# Reading a nanobody interface with an ArsR-family regulator

The target is an ArsR-family transcriptional regulator from Pseudomonadota.

Target sequence: MRPHDKFIDQSKALAGEPRILILQWLKHSREHFSHQITGDPALIGVCVTLITEKLGMSQPTVSRHLDLLKQAGFLRVKKIGKWAFYSRDETAIDEYKAWLIEQV

Starting nanobody, numbered sequentially rather than by an antibody scheme: QWQLVESGGGLVQAGGSLRLSCTASGFTFSDAAFGWYRQTAGNEREWVALIFSEGETIYADSVKGRFTISRDNAKNTVYLQMNSLKPEDTAVYYCTATKDEYGRYLIGYWGQGTPVTVSS

This is the structural model for those sequences.
Amino acid sequence: MRPHDKFIDQSKALAGEPRILILQWLKHSREHFSHQITGDPALIGVCVTLITEKLGMSQPTVSRHLDLLKQAGFLRVKKIGKWAFYSRDETAIDEYKAWLIEQV
Amino acid sequence: QWQLVESGGGLVQAGGSLRLSCTASGFTFSDAAFGWYRQTAGNEREWVALIFSEGETIYADSVKGRFTISRDNAKNTVYLQMNSLKPEDTAVYYCTATKDEYGRYLIGYWGQGTPVTVSS
Repeated sequence: MRPHDKFIDQSKALAGEPRILILQWLKHSREHFSHQITGDPALIGVCVTLITEKLGMSQPTVSRHLDLLKQAGFLRVKKIGKWAFYSRDETAIDEYKAWLIEQV
Repeated sequence: QWQLVESGGGLVQAGGSLRLSCTASGFTFSDAAFGWYRQTAGNEREWVALIFSEGETIYADSVKGRFTISRDNAKNTVYLQMNSLKPEDTAVYYCTATKDEYGRYLIGYWGQGTPVTVSS
């Protein structure tokens, strides 16, 4: 694997409006998901059901977007029983931003 | 419809303890997730603790080590044991419940709240 392949895959993962929206909403998750009653969205993450509701897409489609962002390293998932909570991986996002600043 | 009734709030001195109870009816208690939130006047509700149907618990950092959430499925009751109370724990405490076995839309329920005042 060449050194740039990670950052190229990350750039591909961002090339979709639903995935940009997910990242934007999760950046301000208390504002966008204040109605979540399964924990503070900024602390535990946002459950997949609420993300699906906000996008207005089918759950399989939303799960694919979330998987693409997770595989790129931009999201983390916490699974508790049947629940999945998604949050931003700020370290990985900051690394990608630093790469863009230095190389693009 | 789910009903949630909180009790056990009151006035307590800093450093003291209280145990809140939340009794649930109108649904299958054992497969639900329960939580506690709290709210001070003029502020949004703050998450405190969650307990999932399988027993996993999680806490807000501000209460970790001082509060313990537990459930008694035989009594359809969720508890919040609050120890080492501080004036900043003063709030109305709300019990919440939700069920989502398939990652579908959540139906969230809230109790009426039980006030807790911690004096210095």

All structures and binding outcomes here come from computation, not from experiment.

## CDR2 and the target's strands

The first mutant of the nanobody is Ile58Phe/Gly103Ser, and it ranks lower than the starting design. Binder Ile58, in CDR2, originally rests against target Ile44, while Gly103, in CDR3, grazes target Thr49 and Gln59. Both substitutions add bulk, but the model cannot place the mutant reliably, so crowding is only a guess. The start remains the running best.

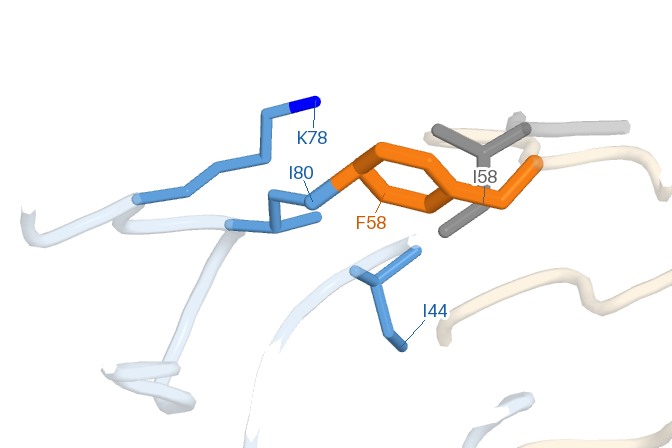
Ile58Phe near target Ile44, Lys78 and Ile80, with the old side chain gray, the new one orange and target residues blue. Each close-up shows one of several predicted models, with close polar atoms joined by dashes; a bond that most other predictions lack is treated as absent in the text.

With Glu56Gln/Ile58Leu/Gly108Asn, computed binding goes up sharply. Binder Gln56 sheds a negative charge and stays against target Ile80. Leu58, which branches farther from the backbone than isoleucine, keeps target Ile44 and also reaches Ile80. In CDR3, Gly108 only brushes target Ile37, whereas Asn108 lies against it and hydrogen-bonds to the backbone of target His35.

Elsewhere, binder Ala33, Asp100 and Leu106 gain contacts with target Trp83, Thr49 and Cys47, respectively. In the framework, Tyr37 loses its hydrogen bonds to the target backbone at Gln36 and Gly39, and Trp47 leaves Gly39. The new packing and polar anchor plausibly outweigh these losses, though no substitution can be credited alone. All three carry forward in the running best.

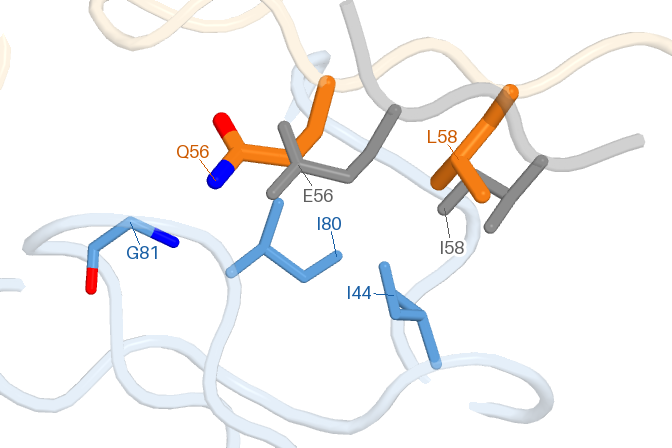
Ile58Leu and Glu56Gln beside target Ile44, Ile80 and Gly81.

Predicted binding is reduced for Gln56Glu/Gly103Leu/Leu106Val. Binder Glu56 keeps target Ile80 and adds a hydrogen bond to the Gly81 backbone, and Leu103 settles against target Gln59. Binder Leu106 spans target Cys47, Thr49, Leu50 and Trp83; the shorter valine gives up Cys47 and Trp83, although its backbone bonds to target Glu53. The lost nonpolar packing may contribute, and new hydrogen bonds evidently do not guarantee a gain. The mutant is dropped.

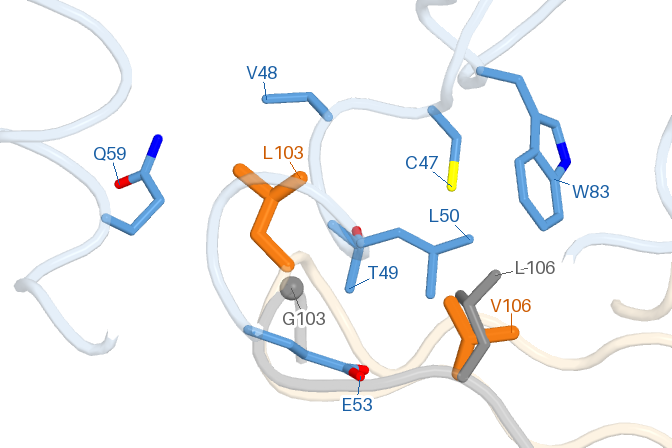
Leu106Val and Gly103Leu with target Cys47, Thr49, Leu50, Glu53, Gln59 and Trp83.

## Around target Thr38, Lys82 and Trp83

Leu50Trp/Thr98Ala/Arg104Asn ranks far lower than the running best. Binder Leu50 and Thr98 both lean on target Thr38, with Thr98 also meeting Trp83, while Arg104 skims target Thr49 and Glu53. Tryptophan may be too large for the space leucine fills, but the mutant has no dependable pose in which to check this.

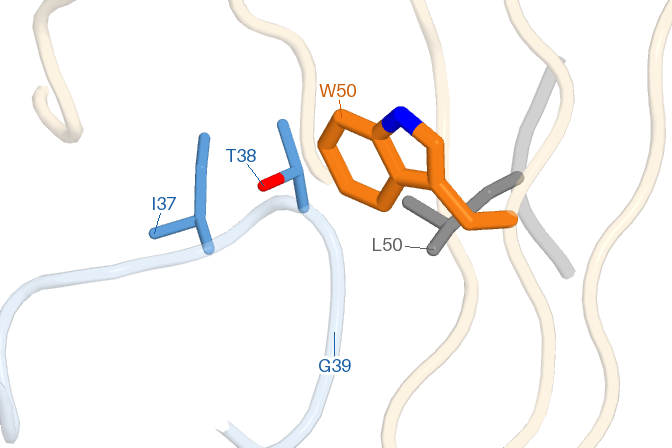
Leu50Trp next to target Ile37, Thr38 and Gly39.

The modelled interface deteriorates severely with Phe52Tyr/Thr98Val/Tyr105Asn. In the running best, binder Phe52 sits on a hydrophobic patch of target Ile80, Trp83 and Phe85, Thr98 meets target Thr38 and Trp83, and Tyr105 lies along target Glu53. Burying a tyrosine hydroxyl in that patch without a partner could be costly. The mutant's placement is uncertain, however, and either accompanying substitution could be responsible.

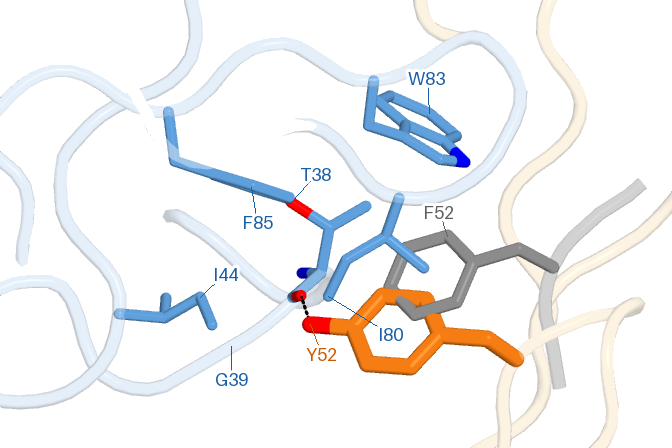
Phe52Tyr among target Thr38, Ile44, Ile80, Trp83 and Phe85.

Ser53Arg/Arg104Glu is much less likely to bind, by the model. Both original residues are peripheral, with binder Ser53 just reaching target Lys82 and Arg104 just reaching target Thr49 and Glu53. The substitutions would put a positive charge near Lys82 and a negative one near Glu53. Repulsion is a reasonable inference, although no trustworthy structure supports it.

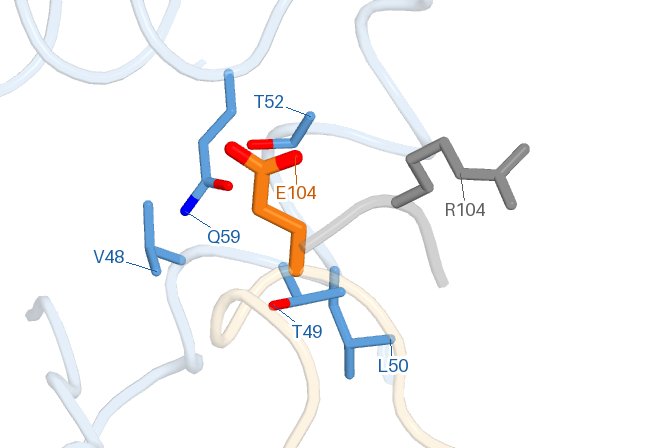
Arg104Glu, overlaid on the earlier design's pose, near target Thr49, Leu50, Thr52 and Gln59.

## CDR3 and the target loop from His35 to Thr38

For Tyr102Asn/Asn108Ser, computed binding goes down steeply. Binder Tyr102 has only a glancing contact with target Gln59, whereas Asn108 holds the target's His35 backbone and Ile37. Serine is polar too, but may be too short to make the same hydrogen bond. The model leaves the new contacts unresolved.

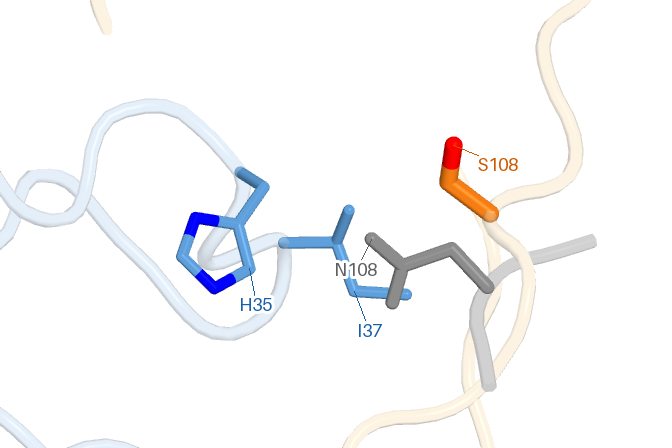
Asn108Ser beside target His35 and Ile37.

Ser53Asp/Leu58Gly/Asn108Val leaves predicted binding greatly reduced. Binder Asp53 stays at the fringe of target Lys82 and Trp83, with no salt bridge despite the opposite charge on the lysine. Gly58 has no side chain to lay against target Ile44 and Ile80. Val108 still meets target Ile37, but its hydrocarbon side chain cannot bond to His35. Binder Thr98 also shifts from target Thr38 to Ile37, and Leu106 loses target Cys47, so the cost is probably spread over several sites.

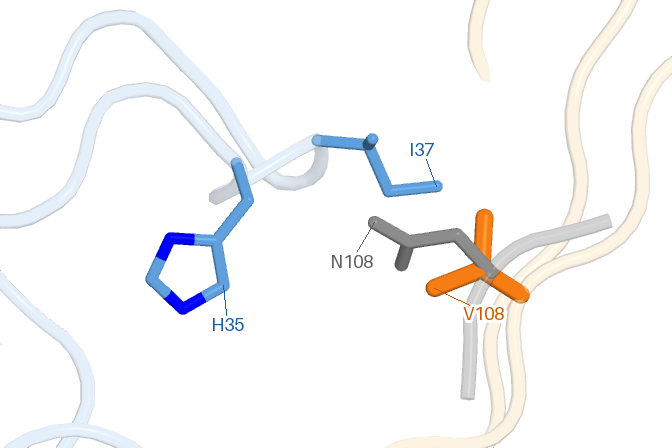
Asn108Val with target His35 and Ile37.

Next comes Thr96Asn/Thr98Arg/Asn108Ser, which ranks much lower. All three binder positions face the same target loop: Thr96 touches Ile37, Thr98 touches Thr38 as well as nearby Trp83, and Asn108 bonds to His35. A long, charged arginine may fit poorly where a compact threonine sits, but the mutant finds no well-defined position on the target.

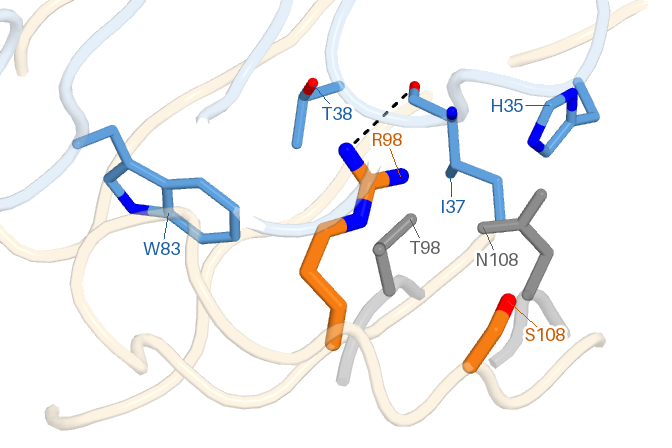
Thr98Arg and Asn108Ser near target His35, Ile37, Thr38 and Trp83.

Gly103Leu/Tyr105Gly sends computed binding far down. Binder Gly103 lies lightly against target Thr49, Thr52 and Gln59, and Tyr105 rests on target Glu53. Glycine permits backbone angles that other residues disfavor, so removing one and adding another could reshape CDR3. Without a credible pose, that remains a hypothesis.

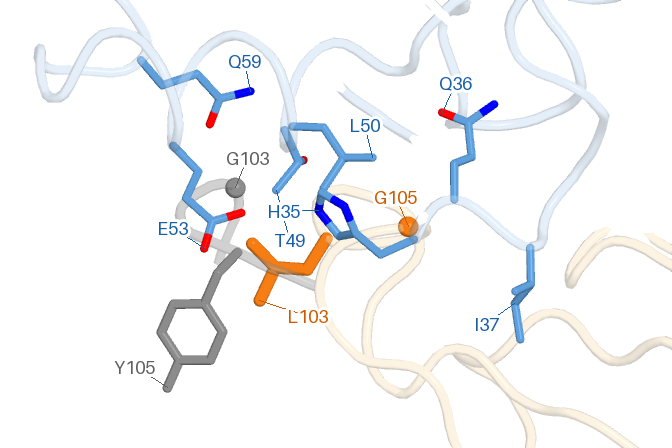
Tyr105Gly and Gly103Leu, overlaid on the earlier design's pose, with target Ile37, Thr49, Glu53 and Gln59.

By the model, Phe52Leu/Tyr105Ile/Asn108Glu is far less likely to bind. It removes the binder's rings facing the target's Ile80, Trp83 and Phe85 patch and its Glu53. It also replaces the amide bonded to target His35 with a carboxylate, which cannot donate a hydrogen bond. Any of these could matter, and the predicted complex is too uncertain to separate them.

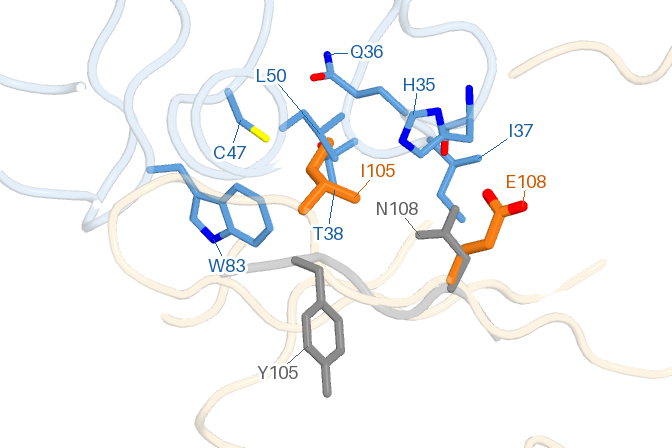
Tyr105Ile and Asn108Glu, overlaid on the earlier design's pose, with target His35, Ile37, Leu50 and Trp83.

With Asp31Ser/Thr98Glu/Asn108Ser, the modelled interface deteriorates greatly. Binder position 31 makes no lasting target contact in either form. Glu98 hydrogen-bonds to the side chain and backbone of target Thr38 and touches Ile37, but lacks threonine's contact with Trp83. Ser108 keeps target Ile37 and loses the His35 bond. The new bonds apparently fail to repay these losses, perhaps because a charged glutamate is costly to withdraw from water.

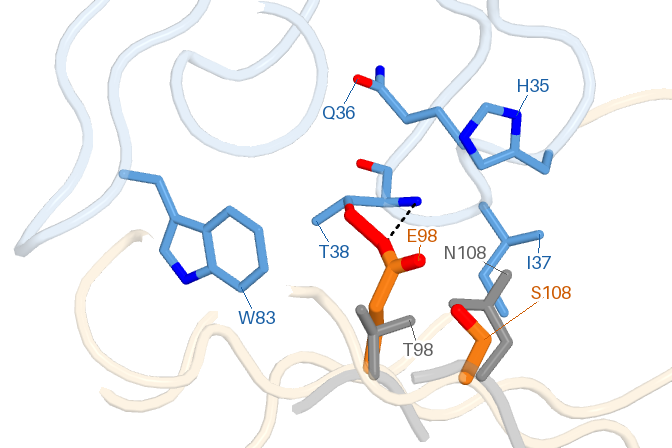
Thr98Glu and Asn108Ser alongside target His35, Gln36, Ile37, Thr38 and Trp83.

## CDR1, CDR3 and the surface from Trp83 to Gln59

Asp31Val/Gly103Ala ranks far lower than the running best, which is still Glu56Gln/Ile58Leu/Gly108Asn. Binder Val31, like the aspartate, has no stable contact with the target, and Ala103 grazes target Thr49 and Gln59 much as glycine does. The contacts do not explain so large a drop.

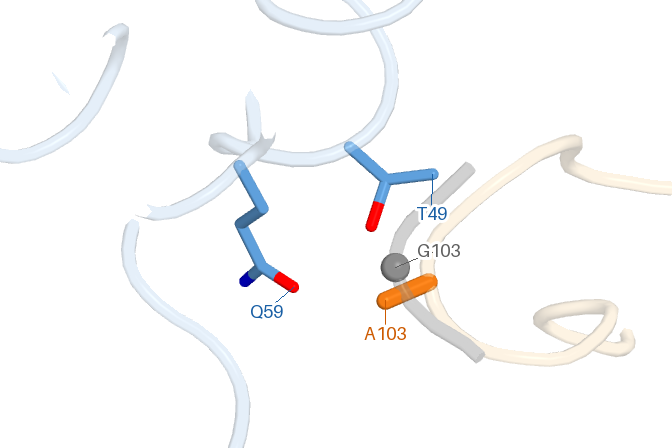
Gly103Ala near target Thr49 and Gln59.

Predicted binding is improved by Ala33Val/Tyr105Lys. In CDR1, binder Ala33 touches only target Trp83, while valine's extra methyl groups let it reach Thr38 too. Lys105 trades tyrosine's packing against target Glu53 for slight contact with Thr49 and Glu53, and binder Asp100 gains contact with target Trp83. Filling a small gap at position 33 is a plausible explanation, though lysine's charge near Glu53 could also help. Both substitutions join the running best.

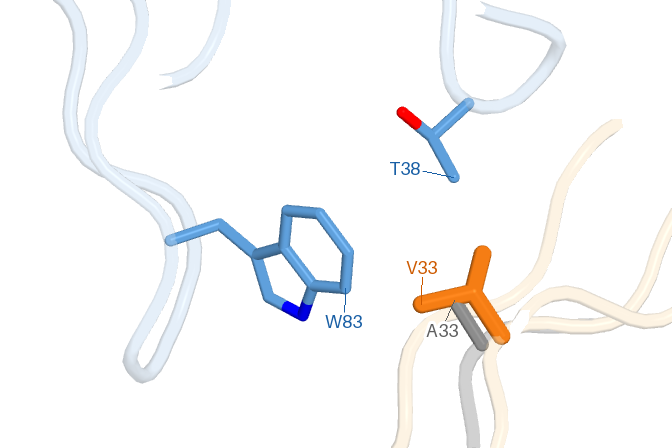
Ala33Val with target Thr38 and Trp83.

Against this new running best, Thr98Ala/Glu101Ile/Leu106Val leaves predicted binding essentially unchanged. Binder Ala98 touches target Ile37 instead of Thr38, and position 101 has no steady partner before or after. Val106 loses target Cys47 but keeps Thr49, Leu50 and, this time, Trp83, which may be why the mutant holds its ground. Binder Tyr37 also loses a hydrogen bond to the backbone of target Ile37. The substitutions are not kept.

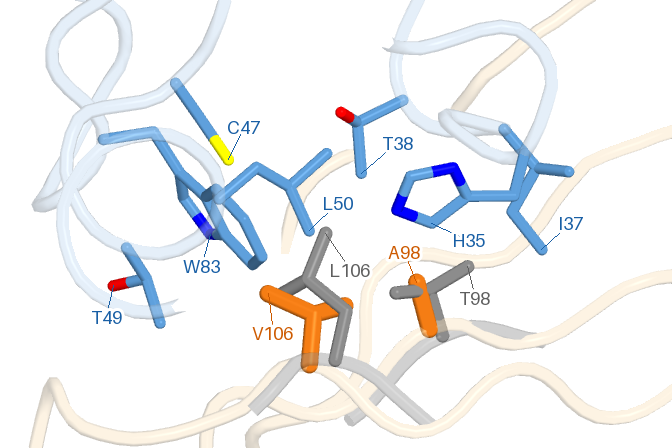
Leu106Val and Thr98Ala among target Ile37, Thr38, Cys47, Thr49, Leu50 and Trp83.

Computed binding drops a long way for Asp100Arg/Leu106Phe/Asn108Ser. In the running best, binder Asp100 hydrogen-bonds to target Thr49 and lies against Trp83, and Leu106 nestles among target Cys47, Thr49, Leu50 and Trp83. The mutant reverses a charge and adds bulk there, while shortening the side chain that bonds to target His35. Each change could disturb the fit, but no reliable arrangement emerges to show how.

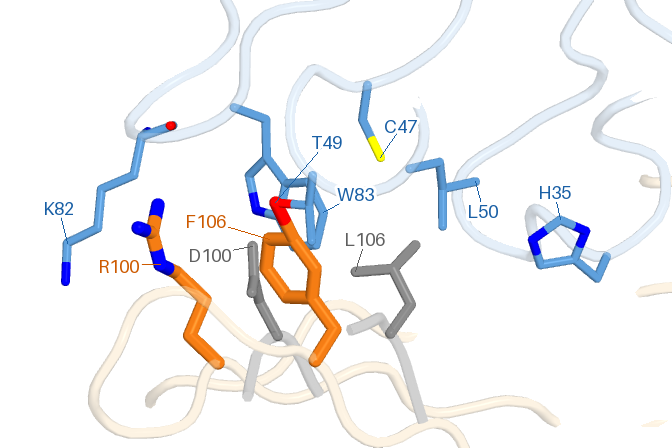
Leu106Phe and Asp100Arg near target Cys47, Thr49, Leu50, Lys82 and Trp83.

Val33Ala/Gln56Glu/Asn108Ser makes the modelled interface deteriorate sharply. Binder Ala33 keeps target Trp83 but no longer reaches Thr38, and Ser108 keeps target Ile37 without bonding to His35. Glu56 again bonds to the target's Gly81 backbone, while binder Leu58 and Thr98 regain target Ile44 and Trp83, respectively. These gains appear to matter less than the losses at 33 and 108, though the restored charge at 56 may carry its own cost.

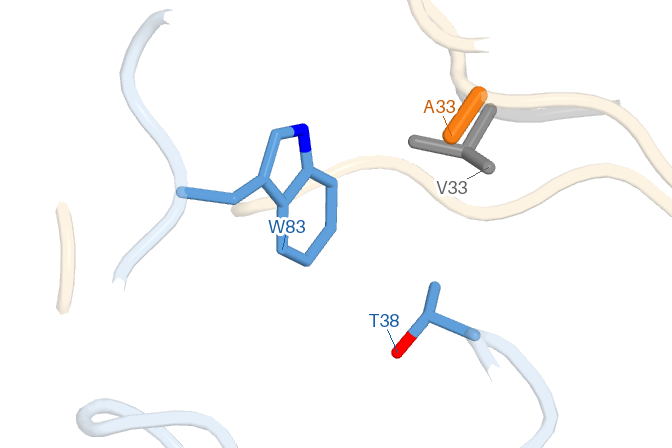
Val33Ala beside target Thr38 and Trp83.

Thr96Met/Gly103Gln ranks much lower. Binder Met96 touches target Ile37 as threonine does, Gln103 gains a hydrogen bond to target Gln59, and Leu58 regains target Ile44. These contacts offer no reason for the decline. A need for glycine's backbone freedom would fit every mutant at position 103, although none changes it alone.

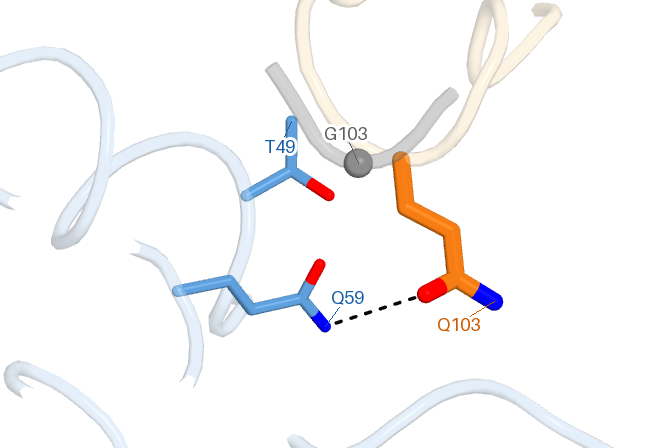
Gly103Gln with target Thr49 and Gln59.

## The interface as a whole

The best design overall is Ala33Val/Glu56Gln/Ile58Leu/Tyr105Lys/Gly108Asn. It ranks far higher than the start, and its interface is predicted with moderate confidence.

Final sequence: QWQLVESGGGLVQAGGSLRLSCTASGFTFSDAVFGWYRQTAGNEREWVALIFSEGQTLYADSVKGRFTISRDNAKNTVYLQMNSLKPEDTAVYYCTATKDEYGRKLINYWGQGTPVTVSS

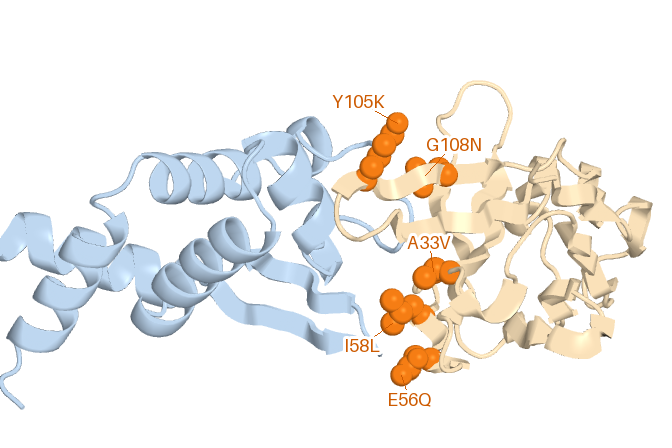
The final complex, with the target pale blue, the binder pale orange and side chains that differ from the start as orange spheres.

The predictions favor a binder that covers the target's hydrophobic strand residues with closely fitting, uncharged side chains. Binder Phe52 lies over Ile80, Trp83 and Phe85, Leu58 and Gln56 meet Ile80, and the small, branched Val33 links Trp83 to Thr38. On the neighboring surface, they favor an aliphatic residue at binder position 106 that reaches target Trp83, with Asp100 bonding to target Thr49.

Along the target's loop, the favored design surrounds Ile37 with binder Tyr37, Thr96, Asn108 and Trp110, and meets Thr38 with Leu50 and a small residue at 98. Asparagine is the only residue at 108 seen to bond to the His35 backbone, and every mutant that replaces it ranks far lower, always in company with other substitutions.

With the same caveat, the predictions favor keeping binder Gly103 and avoiding large or charged residues at 98, extra bulk at 50 and 106, replacement of Phe52, and like charges facing target Lys82 and Glu53. An added hydrogen bond is not enough to make a design rank higher, so it should always be weighed against the packing and loop shape it may disturb.